The target is a globin, with this sequence: MSPEGMVIVSTRLITETLELASQDSEGKESDDLFTLAYDMLYQRHPAFKELFVMDDDGSVRGSMLQTALEYILLYTDDDPTLPQQMRGACYNHQGYGVEVEHFAIFFTIIRDCIASTCGDKWQAPHTQAWDTMLTHFNTLVED

The starting binder was a nanobody, numbered sequentially along its chain: QVQLQESGGGLVQAGGSLRLSCAASGNIFSDNAMGWYRQAPGKEREFVAAIFTSGGTLYADSVKGRFTISRDNAKNTVYLQMNSLKPEDTAVYYCASWFRSYWGQGTQVTVSS

Predicted complex (target, then binder):
């Protein structure tokens, strides 16, 4: 299989997991991606609650999740603007007290929530595709 | 309270077109990706399409090239334009917020051969 064919399969594996995760929402509070992601974030990193004390209606948290998933879509589209957009977002978050490390942690939480929602349909090739993508993201936001 | 209201379903002949609409009340529309899902009798609900606030879109392979999702943020409305309809597109179509569990009641689409 050519390098181009391997890239196409890897990005399809990522979009497949996004589609599968979106299908498993059934209106239960604990099942939606927003609730799962922020519950997991707070359980693993309780200090993050302080970043959102003014976010009473969840608008900031919703926007952050939306933006993170859009960066994943830019990656799967091989969009050449991804590095500049992601570095710009990371810089803007630092102006609001969010560190580069926090940005990377958030993408790890998203991966784990998507994997949990996919359940048995998440397999080793999905893990490798996501690990490759997240390694790339970490390179983009680290100095 | 946030509600999603689908409309535009109906009976259409194979090869025809329908446009579904989903109006959202409340604040959820402006900071969420929105999606369309469908459920045929005896089958699990399946993903059809999603649209992000930036305009990025995602489609199931079975509808690519035939269906188009769009959004009008001023009206808090998402649309699904369905062209070249097939009998296998027959289903109840649901609008949903992609990240938070708000679902509409569904609208029936029936495609006759």
């Amino acid at each position: 299989m050519s390098p181009e064919g391997m890239v196409i399969v890897s990005t399809r594996l990522i979009t497949e997991t996004l589609e599968l995760a979106s299908q498993d929402s059934e209106g239960k509070e604990s099942d939606d991606l927003f609730t799962l992601a922020y519950d997991m974030l707070y359980q693993r990193h309780p200090a993050f609650k302080e970043l959102f004390v003014m976010d009473d209606d969840g608008s900031v948290r919703g926007s952050m999740l939306q933006t993170a998933l859009e960066y994943i879509l830019l990656y799967t589209d091989d969009d050449p603007t991804l590095p500049q957009q992601m570095r710009g977002a990371c810089y803007n978050h630092q102006g609001y007290g969010v560190e580069v490390e926090h940005f990377a942690i958030f993408f790890t939480i998203i991966r784990d929530c998507i994997a949990s929602t996919c359940g048995d349909k998440w397999q080793a090739p999905h893990t490798q595709a996501w690990d490759t993508m997240l390694t790339h993201f970490n390179t983009l936001v680290e100095d | 309270q946030v509600q999603l209201q689908e409309s535009g379903g109906g009976l259409v002949q194979a090869g025809g077109s329908l446009r579904l609409s989903c109006a959202a009340s409340g604040n959820i529309f402006s900071d969420n990706a929105m999606g369309w899902y469908r459920q045929a009798p005896g089958k699990e609900r399946e993903f059809v399409a999603a649209i992000f606030t930036s305009g990025g879109t995602l489609y199931a392979d079975s509808v690519k090239g035939r269906f188009t999702i769009s959004r009008d943020n001023a009206k808090n409305t998402v649309y699904l334009q369905m062209n070249s309809l097939k009998p296998e597109d027959t289903a109840v179509y649901y609008c949903a917020s992609w990240f938070r569990s708000y679902w509409g009641q569904g609208t029936q689409v029936t495609v006759s051969s």

Every structure and effect on binding here is a computed prediction, presumably a reasonable guess, and none was measured.

## Mutant 1: Ser54

We begin in the binder's CDR2, with Ser54 to Thr. The serine had hydrogen-bonded to the target's Glu70 through both backbone and side chain. The model suggested that this edit hindered recognition of the target. No reliable bound arrangement emerged, so we can only guess that threonine's extra methyl group disturbed a closely fitted polar contact.

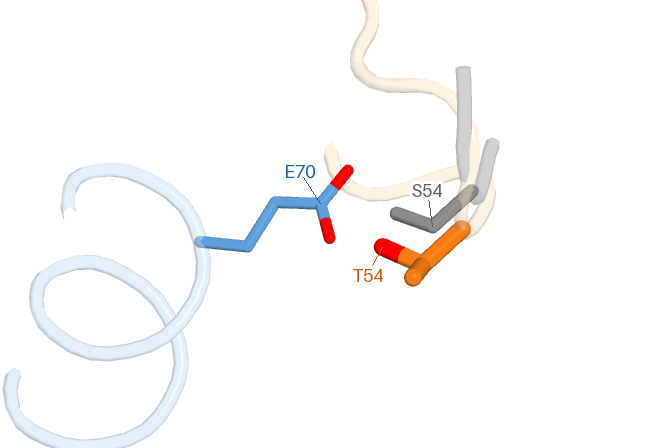
Ser54 to Thr beside Glu70, with the binder's old side chain in gray, its new one in orange and the target residue in blue. Throughout, dashed lines are the polar contacts of just the one model drawn; some don't hold up in repeat predictions, and the text doesn't count them.

## Mutant 2: Phe52, Leu58 and Phe99

Next came Phe52 to Tyr, Leu58 to Val and Phe99 to Tyr. On the target's helices, Phe52 had rested against Gln66, Leu69, Glu70 and Leu73, Leu58 against Thr15 and Glu19, and Phe99 against Leu65, Gln66 and Leu69. Under these edits, predicted binding was far worse. The nanobody could not be placed with confidence. Hydroxyls may be costly among leucines, and valine may fall short, but we cannot separate the three.

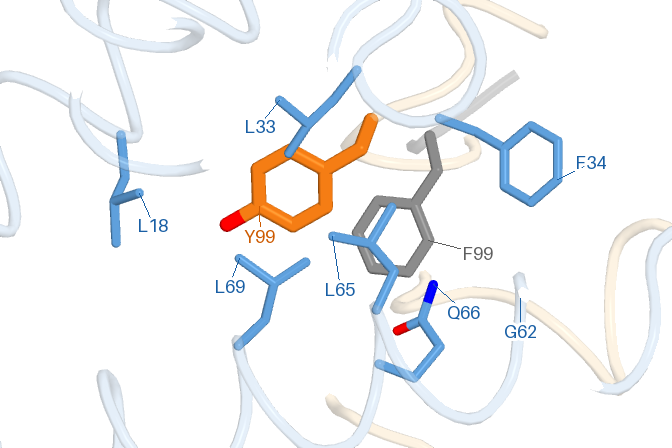
Phe99 to Tyr, with target residues including Leu33, Phe34, Leu65 and Leu69.

## Mutant 3: Asn32, Ala33 and Phe52

This mutant combined Asn32 to Asp and Ala33 to Ile, both in CDR1, with Phe52 to Arg. Asn32 had grazed the target's Gln66, Ala33 had bonded to it through the backbone, and Phe52 had lain along the same helix. Modelled engagement of the target waned. The contacts became uncertain, perhaps because of crowding at position 33 or a charge in place of the ring.

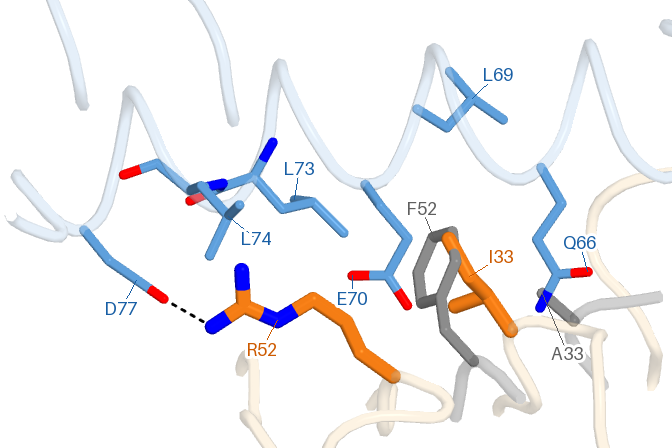
Phe52 to Arg and Ala33 to Ile, near the target's Gln66, Leu69, Glu70 and Leu73.

## Mutant 4: Thr53, Leu58 and Tyr59

Here CDR2 received Thr53 to Ile, Leu58 to Val and Tyr59 to Arg. Thr53 had hydrogen-bonded to the target's Gln66, Leu58 had touched its Thr15 and Glu19, and Tyr59 had just reached that glutamate. Together, these edits strongly disfavored binding in the model. No dependable complex resulted. Isoleucine lacks threonine's hydroxyl, which offers one explanation, although either companion edit could have mattered.

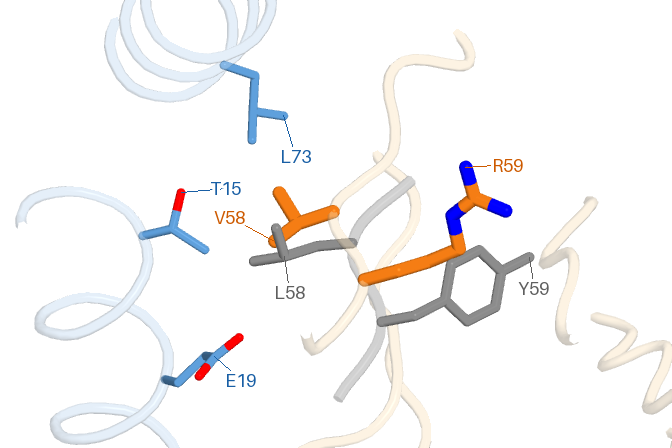
Leu58 to Val and Tyr59 to Arg, with the target's Thr15, Glu19 and Leu73.

## Mutant 5: Phe99

Now consider Phe99 to Leu, in CDR3. The ring had met the target's Leu65, Gln66 and Leu69, while the backbone paired with that of the target's Leu33 and Phe34. The computed effect on binding was highly unfavorable. The binder's position was left unresolved. Leucine is hydrophobic too, so the site probably needed the size and flat shape of the ring.

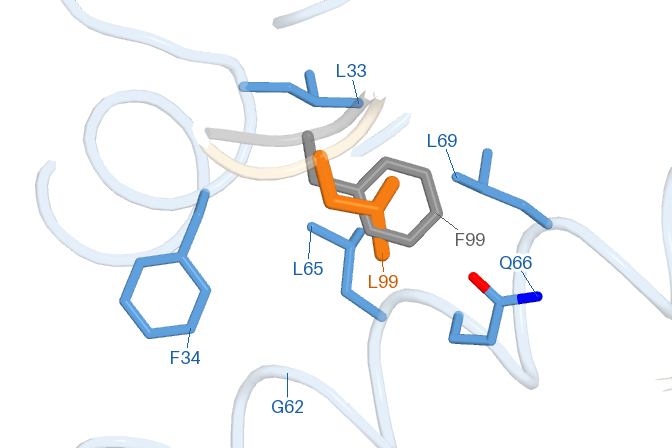
Phe99 to Leu, among the target's Leu33, Phe34, Leu65, Gln66 and Leu69.

## Mutant 6: Phe52

Phe52 to Arg then appeared alone, replacing the ring that covered the target's Gln66, Leu69, Glu70 and Leu73. This mutant was predicted to be a far worse binder than the incumbent, still the starting design. It had no convincing docked structure. You might imagine arginine pairing with Glu70, but covering the two leucines apparently mattered more.

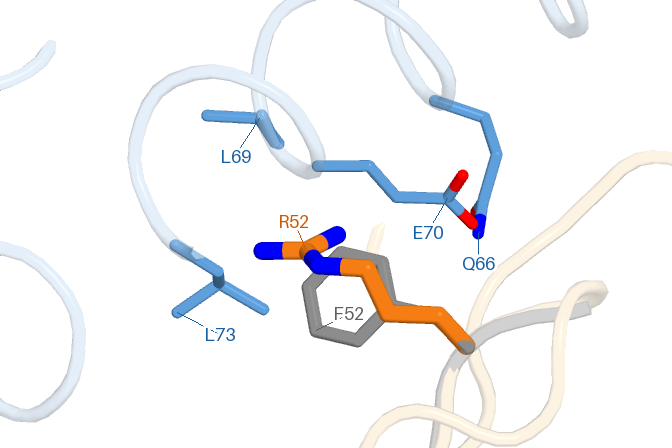
Phe52 to Arg, laid onto the earlier design's pose, beside the target's Gln66, Leu69, Glu70 and Leu73.

## Mutant 7: Asp31, Phe52 and Ser54

The edits were Asp31 to His, Phe52 to Asn and Ser54 to His. Asp31 had skimmed the target between Gly58 and Gln66, while Phe52 and Ser54 held the helix around its Glu70. The model suggested that the combination hindered recognition.

The binder shifted. His31 grazed the target's Gln66 and His54 bonded to its Glu70, but Asn52 reached only Glu70 and Leu73. The binder's Thr53 lost its bond to Gln66, and its Trp98 no longer nestled against the target's Ser22 and Leu69. New contacts by the binder's Thr53 and Phe99 seemingly did not compensate.

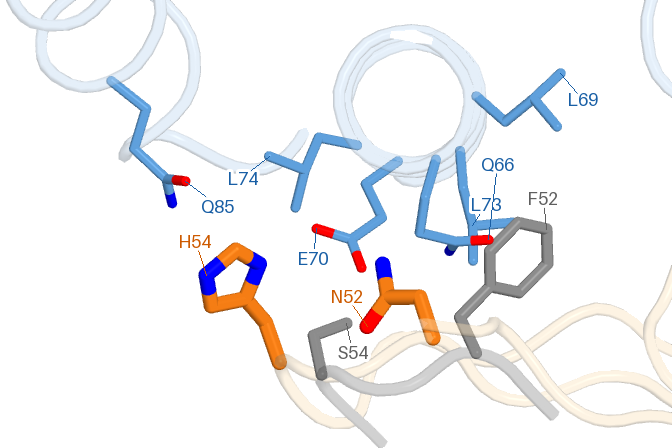
Phe52 to Asn and Ser54 to His, near the target's Gln66, Leu69, Glu70 and Leu73.

## Mutant 8: Asn32

Asn32 to Asp returned by itself, changing a residue that had only brushed the target's Gln66. Under this edit, predicted binding was far better, and the mutant became the incumbent.

Asp32 still only brushed Gln66. The binder's Asp31 gained contact with the target's Ser59, and Phe99 with its Leu33. Meanwhile, the binder's Leu58 left the target's Glu19, and Arg100 and Ser101 lost hydrogen bonds to the target's Gly58 and Asp32. These trades do not explain so large a gain.

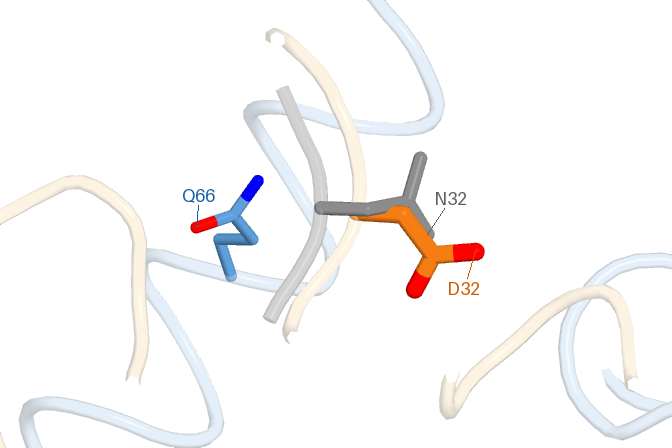
Asn32 to Asp, beside the target's Gln66.

## Mutant 9: Arg100

On that background came Arg100 to Tyr. The arginine had leaned on the target's Phe34 and hydrogen-bonded to the backbone of its Asp57. Predicted engagement waned. Tyrosine kept the Phe34 contact without the bond, suggesting that arginine's long, hydrogen-donating side chain had been useful.

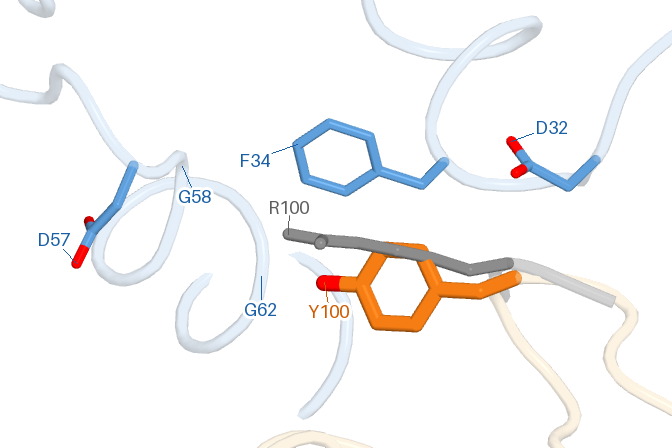
Arg100 to Tyr, near the target's Asp32, Phe34 and Asp57.

## Mutant 10: Phe52, Arg100 and Tyr102

This mutant carried Phe52 to Trp, Arg100 to Ser and Tyr102 to Arg. Phe52 had covered the target's Leu69 and Leu73, Arg100 had reached its Phe34 and Asp57, and Tyr102 had no lasting partner. These edits within the binding loops strongly disfavored modelled binding. With no trustworthy arrangement to inspect, an oversized ring and a shortened side chain at position 100 both remained suspects.

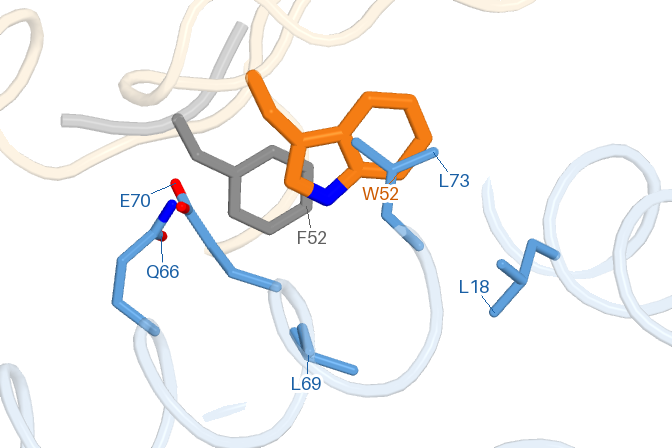
Phe52 to Trp, with the target's Leu18, Gln66, Leu69, Glu70 and Leu73.

## Mutant 11: Asp31

Back in CDR1, Asp31 to Thr changed a residue resting against the target's Ser59. The computed effect on binding was roughly neutral, and the incumbent stayed. Threonine kept that contact and added a backbone hydrogen bond to the target's Gln66. The negative charge here therefore seemed dispensable.

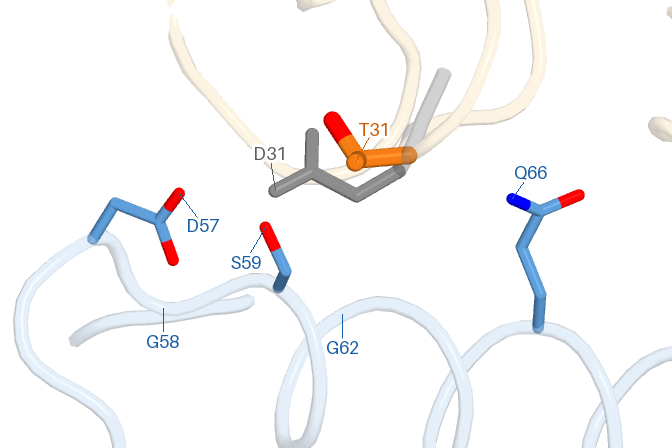
Asp31 to Thr, near the target's Ser59, Gly62 and Gln66.

## Mutant 12: Phe52

Phe52 to Arg came up again, now alongside the binder's Asp32. The ring had still spanned the target's Gln66, Leu69, Glu70 and Leu73. The mutant was expected to bind far worse than the incumbent. Again no clear placement emerged, so the gain at position 32 apparently could not offset putting a charge on this hydrophobic patch.

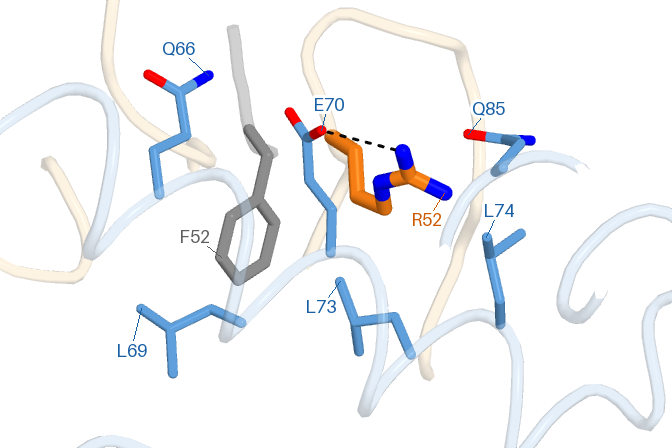
Phe52 to Arg, with target residues including Leu69, Glu70, Leu73 and Leu74.

## Mutant 13: Trp98

Trp98 to Phe shrank a CDR3 ring that had touched the target's Leu18 and Ser22. The model suggested that this edit enhanced recognition, and it was carried forward into a new incumbent.

Phenylalanine kept both contacts and also reached the target's Leu33 and Leu69. The binder's Thr53 and Ser101 gained hydrogen bonds to the target's Glu70 and Asp32, respectively, although Phe99 lost touch with its Gln66. The smaller, wholly nonpolar ring probably sat more comfortably among the leucines.

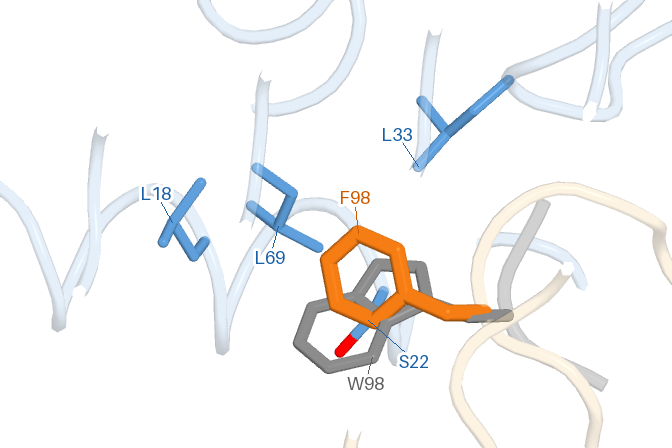
Trp98 to Phe, among the target's Leu18, Ser22, Leu33 and Leu69.

## Mutant 14: Ala33, Thr53 and Ser101

Next were Ala33 to His, Thr53 to Tyr and Ser101 to Gln. The old residues had hydrogen-bonded to the target's Gln66, Glu70 and Asp32, respectively. Under these edits, computed binding was far worse. The interface was too uncertain to read. Ala33 and Ser101 had bonded through their backbones, so larger side chains may have prevented a close approach, though no edit was isolated.

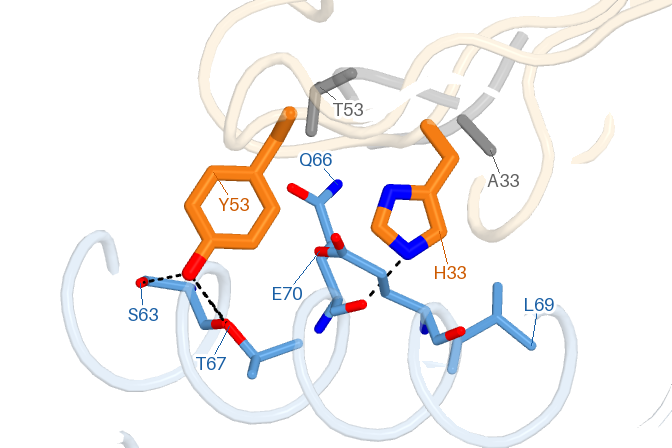
Thr53 to Tyr and Ala33 to His, near the target's Ser63, Gln66 and Glu70.

## Mutant 15: Ile28

Ile28 to Thr altered a CDR1 residue with no consistent target contact. Predicted engagement persisted essentially unchanged, and the edit was not kept. Threonine found no partner either, though the binder's Phe99 regained the target's Gln66. Position 28 probably lay outside the working interface.

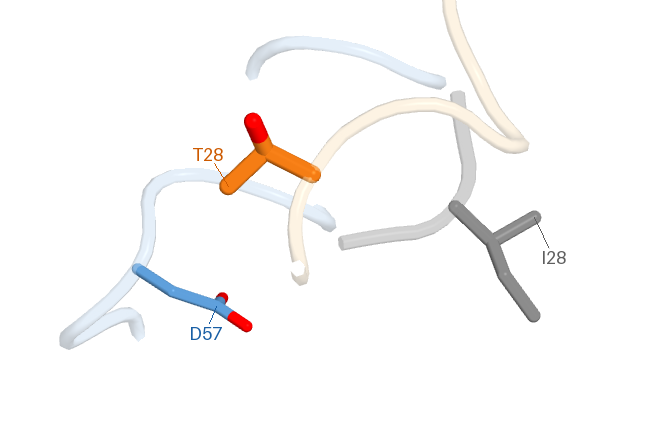
Ile28 to Thr, with the old binder laid onto the new pose and the target's Asp57 drawn.

## Mutant 16: Thr53

Thr53 to Trp put a large ring where threonine had touched the target's Gln66 and bonded to its Glu70. This CDR2 edit had an approximately neutral influence on predicted binding, leaving the incumbent in place. Tryptophan still touched Gln66 and bonded to both partners through its backbone, which may explain why the position tolerated such bulk.

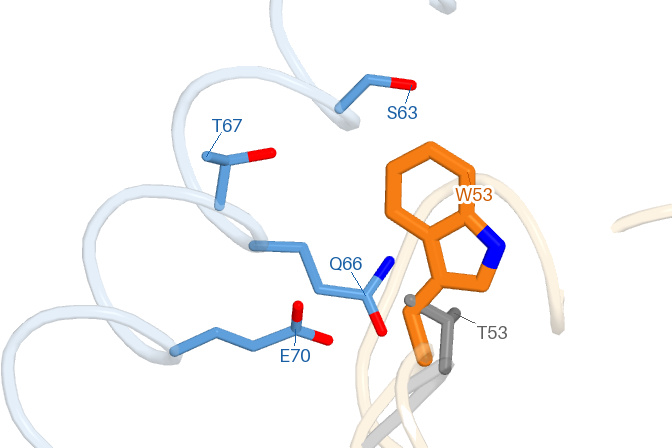
Thr53 to Trp, beside the target's Ser63, Gln66, Thr67 and Glu70.

## Mutant 17: Ile28, Asp31 and Gly56

This mutant joined Ile28 to Thr, Asp31 to Thr and Gly56 to Val. Of the old residues, only Asp31 had held a steady contact, with the target's Ser59. The computed effect on binding was favorable, and all three edits were kept.

Thr28 had no steady partner and Thr31 merely skimmed the surface, but Val56 and the binder's Leu58 both met the target's Leu73. Phe99 gained the target's Phe34 and Gln66, while Thr53 lost its bond to the target's Glu70. Each threonine edit had been about neutral alone, so added hydrophobic cover from valine seemed the likeliest cause, though it was never tried separately.

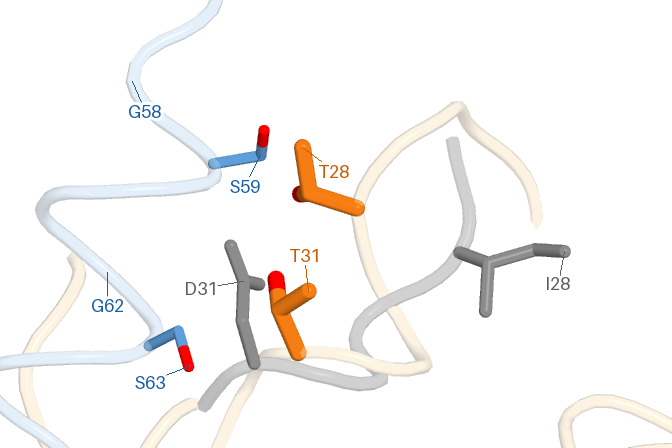
Asp31 to Thr and Ile28 to Thr, with the target's Gly58, Ser59, Gly62 and Ser63.

## What the predictions favored

That mutant was the best overall, with far better predicted binding than the start and a confidently modelled interface. It carried Ile28 to Thr, Asp31 to Thr, Asn32 to Asp, Gly56 to Val and Trp98 to Phe.

Its sequence was: QVQLQESGGGLVQAGGSLRLSCAASGNTFSTDAMGWYRQAPGKEREFVAAIFTSGVTLYADSVKGRFTISRDNAKNTVYLQMNSLKPEDTAVYYCASFFRSYWGQGTQVTVSS

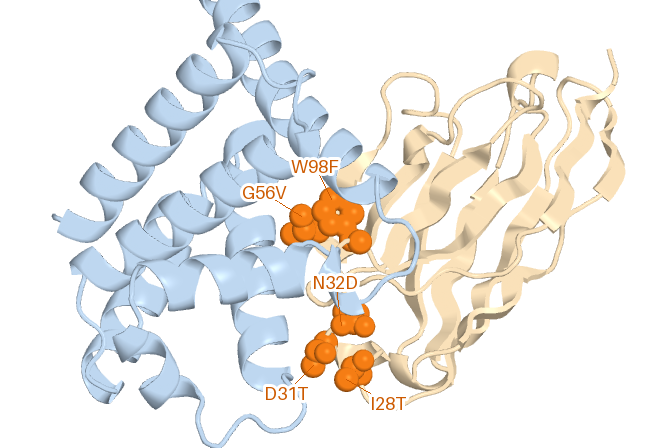
The final complex, with the target in pale blue, the binder in pale orange and side chains that differ from the start as orange spheres.

So what did this globin want? The predictions favored phenylalanines at binder positions 52, 98 and 99, covering the target's Leu18, Leu33, Leu65, Leu69 and Leu73, with Val56 and Leu58 extending the cover over Leu73. They also favored aspartate at binder position 32, for unclear reasons, and arginine over tyrosine at 100.

Around that core, the binder's Ala33 and Thr53 bonded to the target's Gln66, Ser54 to its Glu70, and Ser101 to its Asp32. The framework took part too, with Tyr37 bonding to the target's Ser22, and Glu44 and Asp61 forming salt bridges with its Lys121 and Arg12, although none of these was varied.

Binder positions 28, 31 and 53 each tolerated a substitution. The clearest things to avoid, by these predictions, were arginine at 52, leucine at 99 and even the modest step from serine to threonine at 54.